Editing a nanobody against the UPF0225 protein F6R98_18180

The target is the bacterial UPF0225 protein F6R98_18180: MSSSPCPCGSGKKFSDCCGRYLDGGEYADDAERLMRSRYSAYTLRREDYLLATWYVSTRPAALHLEETDIHTRWLGLNVKRYYCNPLQPDRAEVEFVARYKNGGGRAHRLHEISHFVREQDRWFYVDGETDND

The starting nanobody, numbered sequentially along its chain, is: QVQLVESGGGLVQAGGSLRLSCAASGFRLNDYYLAWYRQAPGKEREWVAAINMRFNSIKYADSVKGRFTISRDNAKNTVYLQMNSLKPEDTAVYYCYVTGREEYWGQGTQVTVSA

In silico complex, binder last:
């Protein structure tokens, strides 16, 4: 089992963090854990996990990560804010910045406020407001 | 209703340049996989280039690498294919393809490169 630090930057081992969801069959308990696990899935090009955790109404038919993203290097994740309105406990927002490089180029930032919904005790990614550089 | 519309095709002499556009309506391109395909008469559709719109990672077919460049204008919800150093073998109908909630194809734009 992986003893490597989790790509999501939690400070935990992967197997005790996002690996529980990617490999261990557990569902994330809240939207922030789901968002962190989806970041880890991007770093590992786990397209299956990304699509399975995407809300059906917004899920892309495919991502093609193995085609376009094989040279993408992820540099880190910074979770800035988590919000859940107590009157709407099945909806949440997570604001984050992720950094990455495409091949040998300069580093880029993905700044996003992601929206999540919970159905049948499972959290799903819906969409986000994105500000790419 | 989702729609993809290609434009910018035409007749050009070998060595010339064209810029194709793929404009989307009914959804935002920002986060999807977008590819350019082409099809010459009597041949199978050929993948040309693709971009992951969320991360701006791009791949080109070997036959066009160094000559073709993908770019985008988010405000116009449009992706471009800049085609330089065109050759007669680049003659084809060029199609825009997106994997949004479903697979979407444009109707195509004709590119003809004369010797």
């Amino acid at each position: 089992m992986s003893s490597s630090p989790c790509p999501c930057g939690s400070g935990k081992k992967f197997s005790d963090c996002c690996g529980r969801y990617l490999d261990g069959g557990e569902y994330a308990d809240d939207a922030e854990r789901l968002m962190r696990s989806r970041y880890s899935a991007y770093t590992l090009r786990r397209e299956d996990y990304l699509l399975a955790t995407w809300y059906v109404s917004t899920r892309p038919a495919a991502l093609h990560l193995e085609e376009t993203d094989i040279h993408t290097r992820w540099l880190g994740l910074n979770v800035k804010r988590y919000y859940c309105n107590p009157l709407q406990p099945d909806r949440a927002e997570v604001e984050f910045v992720a950094r990455y490089k495409n091949g040998g180029g300069r580093a880029h930032r993905l700044h996003e406020i992601s929206h999540f919904v919970r159905e049948q005790d499972r959290w799903f990614y819906v969409d986000g407001e994105t500000d790419n550089d | 209703q989702v729609q993809l519309v290609e434009s910018g095709g035409g007749l050009v002499q070998a060595g010339g340049s064209l810029r194709l556009s793929c404009a989307a309506s009914g959804f935002r391109l920002n986060d999807y996989y977008l590819a350019w395909y082409r099809q010459a008469p009597g041949k199978e559709r050929e993948w040309v280039a693709a971009i992951n719109m969320r991360f701006n990672s791009i791949k080109y077919a070997d036959s066009v690498k160094g000559r073709f460049t993908i770019s985008r204008d988010n405000a116009k919800n449009t992706v471009y294919l800049q085609m330089n150093s065109l050759k007669p073998e680049d003659t084809a109908v060029y199609y825009c393809y997106v994997t949004g909630r479903e697979e979407y194809w444009g109707q195509g734009t004709q590119v003809t490169v004369s010797a």

All structures and binding effects here are computed, and none has been measured.

The first mutant is K59Y, in CDR2, where the binder's Lys59 rests against the target's Glu67. The model says K59Y greatly weakens the interface. No reliable docking emerges, so there are no new contacts to inspect, but an aromatic ring may be too bulky beside this target helix.

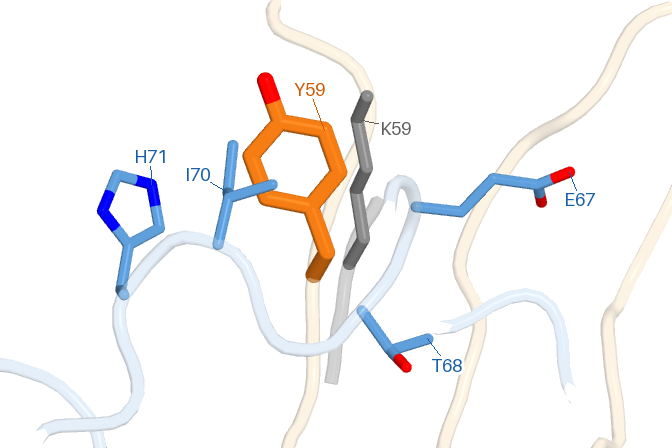
K59Y near the target's Glu67 and Thr68, with the old side chain gray, the new one orange and target residues blue. Each close-up shows one of several predicted models, with close polar atoms joined by dashes; the text counts only contacts that most of the models share.

D31S replaces a CDR1 aspartate that has no stable contact with the target. With D31S in place, predicted binding rises, and this mutant becomes the incumbent, the best design so far. Serine makes no lasting contact either, so the contacts do not explain the gain. Shedding a negative charge may help.

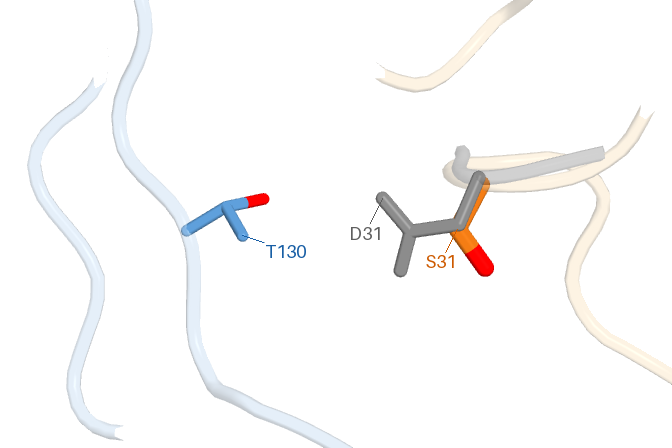
D31S beside the target's Thr130.

The next mutant pairs N56E in CDR2 with R101W in CDR3. The binder's Asn56 has a backbone-mediated hydrogen bond with the target's Asn102, while its Arg101 lies against the target's Ser57 and bonds to that residue's backbone. The predicted interaction suffers badly, and the model cannot place the mutant with confidence. Tryptophan may be a poor substitute for arginine's long, flexible hydrogen-bond donor, but the new glutamate could also be responsible.

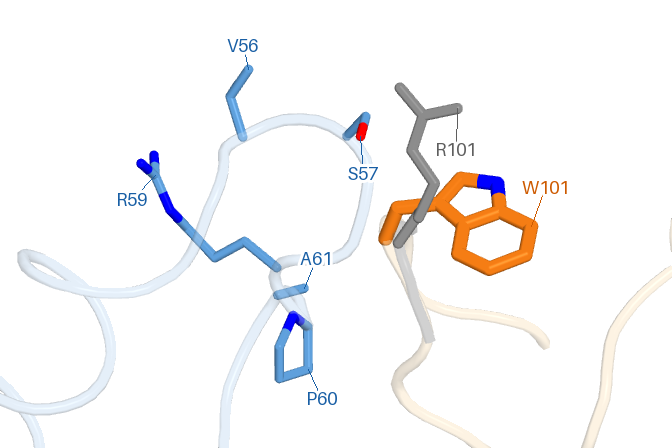
R101W with the target's Val56, Ser57, Arg59, Pro60 and Ala61.

S31I returns to CDR1, where the incumbent's serine has no regular partner. Computed for S31I: essentially unaltered binding, so serine stays. Isoleucine only grazes the target's Trp54 and Thr130. A small polar residue and a branched hydrophobic one do about equally well, suggesting a permissive position at the interface's edge.

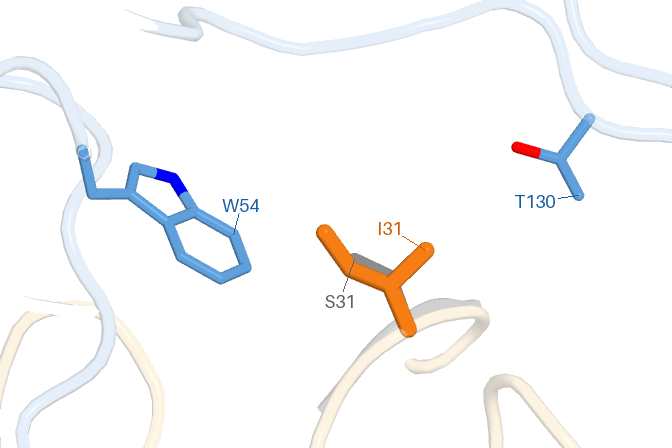
S31I near the target's Trp54 and Thr130.

Y33E and R54K come together. The binder's Tyr33, in CDR1, lies against the target's His64, Glu67 and Thr68 and hydrogen-bonds to Glu67. Its Arg54, in CDR2, forms a salt bridge with the target's Glu112 and hydrogen bonds with Tyr42, Tyr125 and Asn132, despite the like charge of Arg38 nearby. The short version: likely much worse binding, with no trustworthy docking. Glutamate would probably repel the target's Glu67, and lysine keeps arginine's charge without its broad fan of donors. Either could account for the loss.

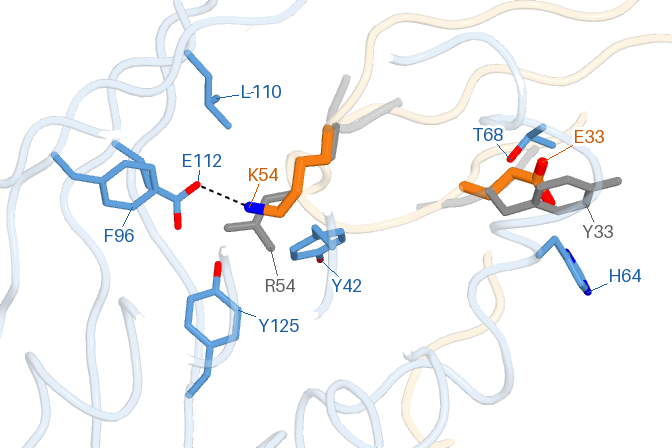
Y33E and R54K among target residues including Tyr42, His64, Thr68, Glu112 and Tyr125.

Another mutant combines N52K and R54W in CDR2. The binder's Asn52 touches and hydrogen-bonds to the target's Asp69, and Arg54 holds the polar network around the target's Glu112. This complex is predicted to bind far less tightly than the incumbent, and its arrangement is uncertain. Tryptophan cannot form the salt bridge. Lysine complements Asp69 in charge but may be too long for the space, and the two effects cannot be separated.

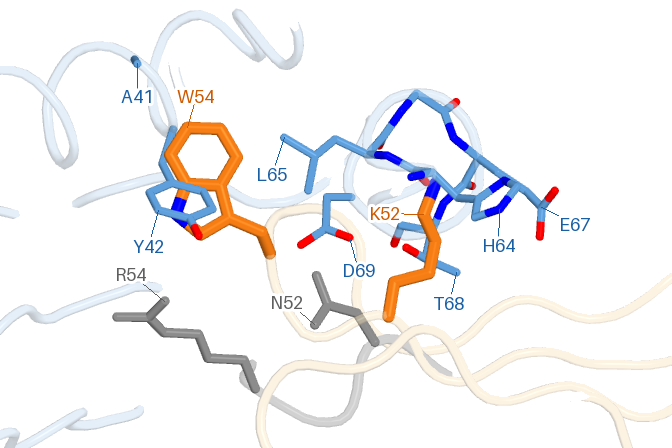
N52K and R54W laid onto the earlier design's pose, near the target's Tyr42, Glu67, Thr68 and Asp69.

Y97N shrinks a tyrosine at the base of CDR3 that only brushes the target's His64. The model says Y97N weakens the interface. Asparagine has no persistent target contact. The binder's Asn30, Tyr32 and Thr99 gain hydrogen bonds, but its framework Trp47 lets go of the target's Glu67, and its Asn52 no longer presses on Asp69. The tyrosine may therefore support the binder's shape or docking angle more than its light contact suggests.

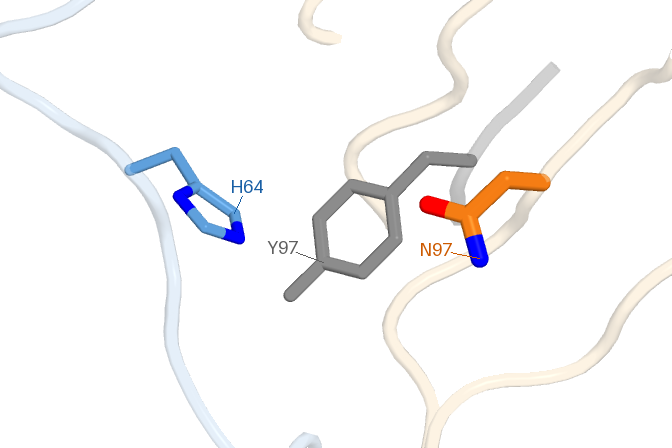
Y97N beside the target's His64.

Y33F removes the binder hydroxyl that bonds to the target's Glu67, while S57T adds a methyl group to a CDR2 serine bonded to the target's Asp69. With both in place, predicted binding falls. Phenylalanine preserves the packing but loses the hydrogen bond, and threonine keeps its bond while adding contact with the target's Asp69 and Asn102. The binder's Trp47 also leaves Glu67, and its Phe55 loses a backbone bond with the target's Asn102. Depriving Glu67 of donors is a plausible cause, though threonine may contribute.

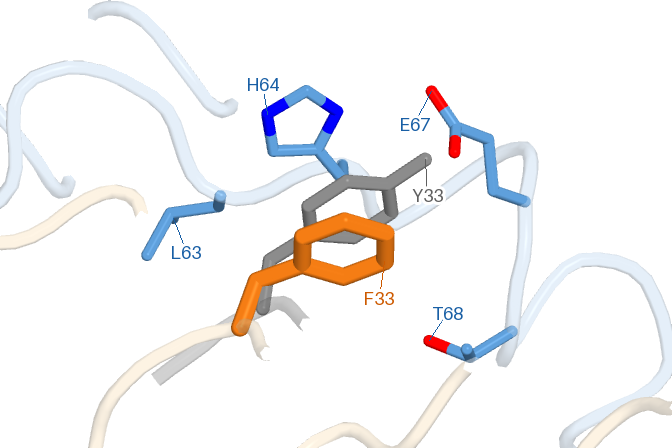
Y33F with the target's Leu63, His64, Glu67 and Thr68.

Y97H tries a smaller, more polar ring in place of the binder tyrosine that skims the target's His64. The predicted interaction suffers severely. Histidine finds no stable partner, the binder's Asn30 and Tyr32 gain hydrogen bonds, and Trp47 again parts from the target's Glu67. Both replacements thus point to a supporting role for the large ring, although the contacts do not show why histidine fares worse than asparagine.

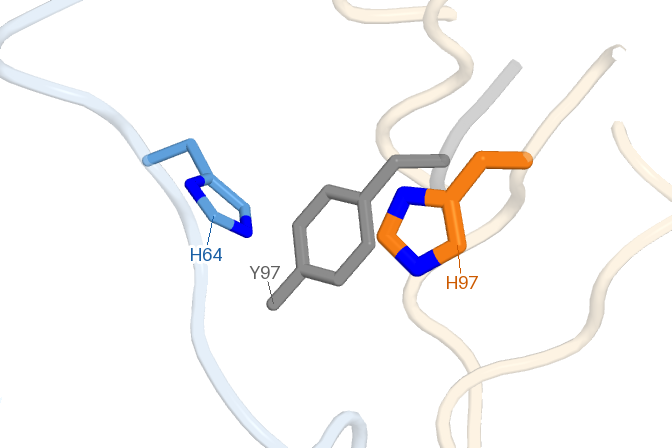
Y97H beside the target's His64.

S57K and I58F enlarge neighboring CDR2 residues: the serine bonded to the target's Asp69, and an isoleucine in glancing contact with its Thr68. Computed for the pair: much weaker binding. Lysine lies along the target's Thr68, Asp69 and Asn102 and bonds to Thr72, but the hydrogen bond to Asp69 is gone. Phenylalanine makes no lasting contact, and the binder's Phe55 loses its backbone bond with Asn102, as it did alongside S57T. Extra bulk may displace this loop, though neither edit is tested alone.

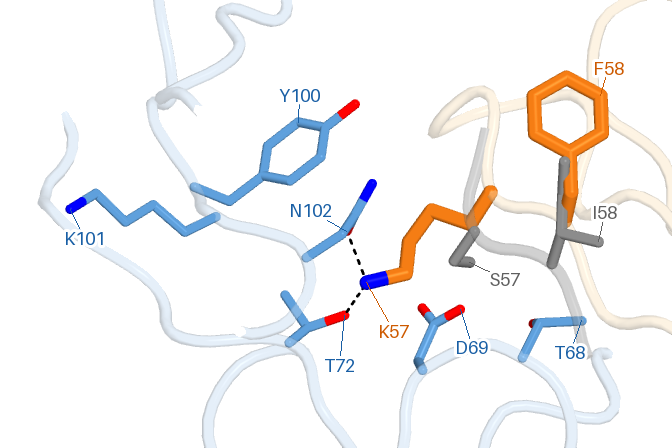
S57K and I58F near the target's Thr68, Asp69, Thr72 and Asn102.

Y33L comes with A50V, in CDR2. The binder's Tyr33 covers the target's His64, Glu67 and Thr68, and its Ala50 just reaches the latter two. The short version: likely far worse binding, and the model settles on no dependable complex. Leucine offers neither a flat ring nor a hydroxyl for Glu67, and valine may crowd the same patch. Every mutant lacking Tyr33 has lost ground, though each carries a second edit.

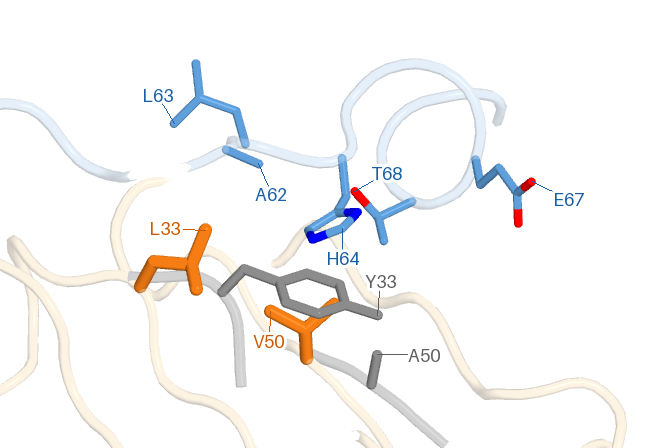
Y33L and A50V facing the target's Ala62, Leu63, His64, Glu67 and Thr68.

R101D reverses the charge of the CDR3 arginine that touches the target's Ser57 and bonds to its backbone. This complex is expected to bind much less tightly than the incumbent. Aspartate only grazes the target's Arg59 and Ala61. The binder's Tyr97 gains a bond to the target's His64, but Trp47 loses Glu67. This single edit shows that the position matters, probably because a short carboxylate cannot donate hydrogen bonds to backbone carbonyls.

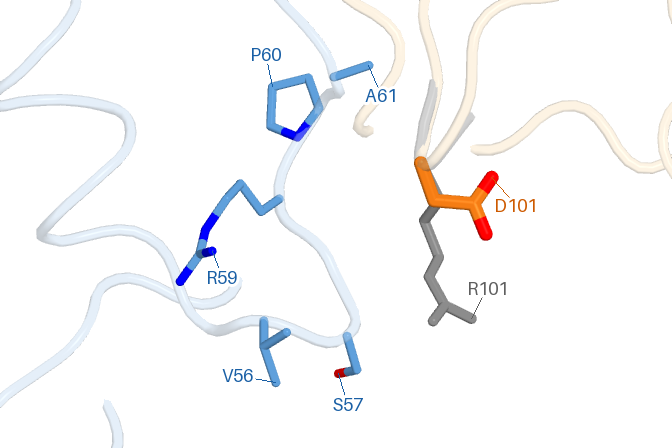
R101D with the target's Val56, Ser57, Arg59, Pro60 and Ala61.

N56G and G100A alter two binder residues whose bonds involve the backbone: Asn56 with the target's Asn102, and Gly100, in CDR3, with the target's Ala61. The model says the pair strengthens the interface, and both edits pass into the new incumbent. Gly56 now only skims Asn102, Ala100 keeps the bond to Ala61, and the binder's Ser57 gains one to the backbone of the target's Thr68. Glycine may ease the CDR2 turn, or alanine may stiffen CDR3, but the credit cannot be divided.

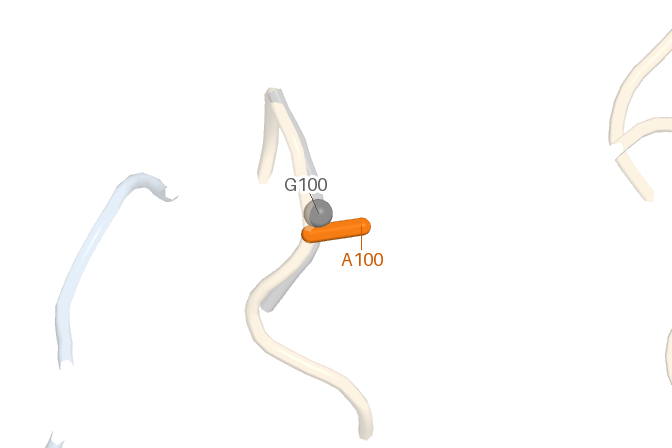
G100A, with no target residue close enough to be drawn.

S31I now returns alongside K59A. The binder's Ser31 still has no stable partner, and its Lys59 rests on the target's Glu67. With both edits in place, predicted binding rises, and both are carried forward. Ile31 makes no steady contact, and Ala59 only brushes Glu67 and Thr68. Some packing is lost at the binder's Trp47, Asn52 and Thr99, but its Leu29 now meets the target's Thr58, and its Tyr32 meets the target's Trp54 and Leu63. Since S31I was neutral earlier and K59Y harmful, a smaller residue 59 may let the binder settle differently, although K59A is never tested alone.

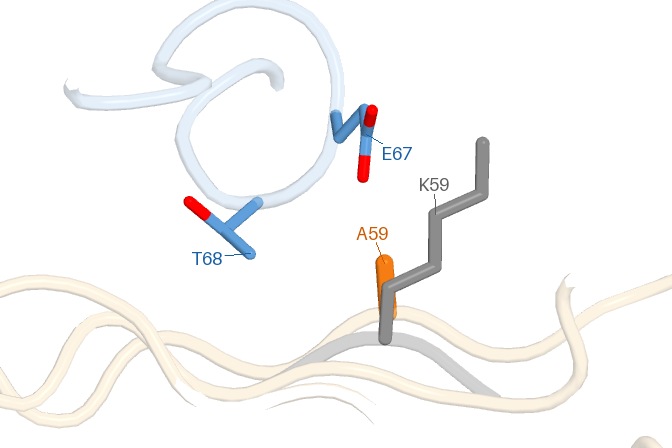
K59A beside the target's Glu67 and Thr68.

F55Y is paired with R101L. The binder's Phe55, in CDR2, sits against the target's Tyr42, Trp74 and Tyr100, with backbone bonds involving Tyr100 and Asn102. In the incumbent, Arg101 touches the target's Thr58 and bonds to the backbone of its Val56, Ser57 and Ala61. The predicted interaction suffers, so the incumbent stays. Tyrosine keeps the ring's contacts and adds a hydrogen bond to the target's Asp69, while leucine retains only the Thr58 contact. The lost arginine bonds are the likelier cause, in keeping with R101D, but a cost from tyrosine cannot be excluded.

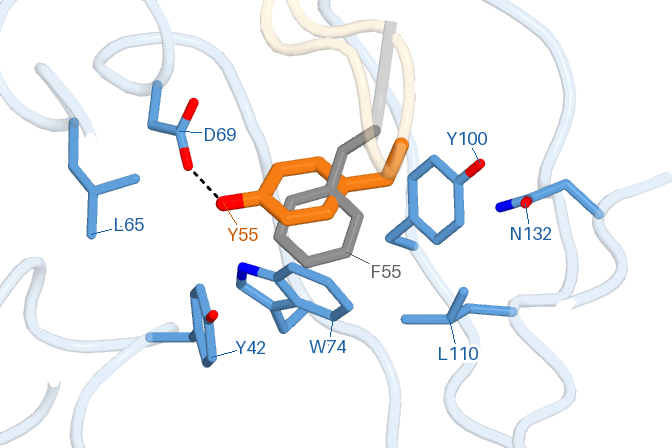
F55Y among target residues including Tyr42, Asp69, Trp74 and Tyr100.

The best design overall carries D31I, N56G, K59A and G100A. It has a confidently modelled interface and is predicted to bind far better than the start: QVQLVESGGGLVQAGGSLRLSCAASGFRLNIYYLAWYRQAPGKEREWVAAINMRFGSIAYADSVKGRFTISRDNAKNTVYLQMNSLKPEDTAVYYCYVTAREEYWGQGTQVTVSA

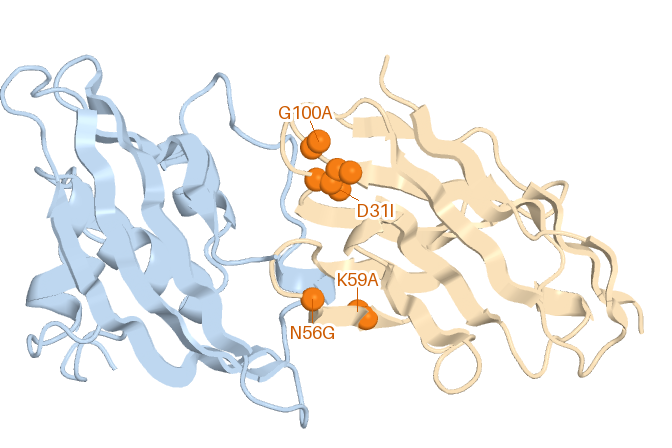
The whole final complex, with the target pale blue, the binder pale orange and side chains that differ from the start as orange spheres.

The predictions favor a binder that keeps hydrogen-bond donors on the target's acidic residues: Tyr33 and Trp47 on Glu67, compact Asn52 and Ser57 on Asp69, and Arg54 on Glu112. The binder's Phe55 supplies a ring for the target's aromatic patch of Tyr42, Trp74 and Tyr100. Along the target loop from Trp54 to Leu63, the binder's Leu29 and Tyr32 provide packing, while Thr99, Ala100 and especially Arg101 bond to the backbone. Several of these preferences rest only on modelled contacts or paired edits.

Around that core, the predictions favor an uncharged binder residue at 31, small residues at 56 and 59, and tyrosine at 97. They argue against a ring at 59, an acid at 101 and, less certainly, added bulk at 50, 52, 57 or 58. New hydrogen bonds elsewhere do not appear to make up for losing those to the target's Glu67.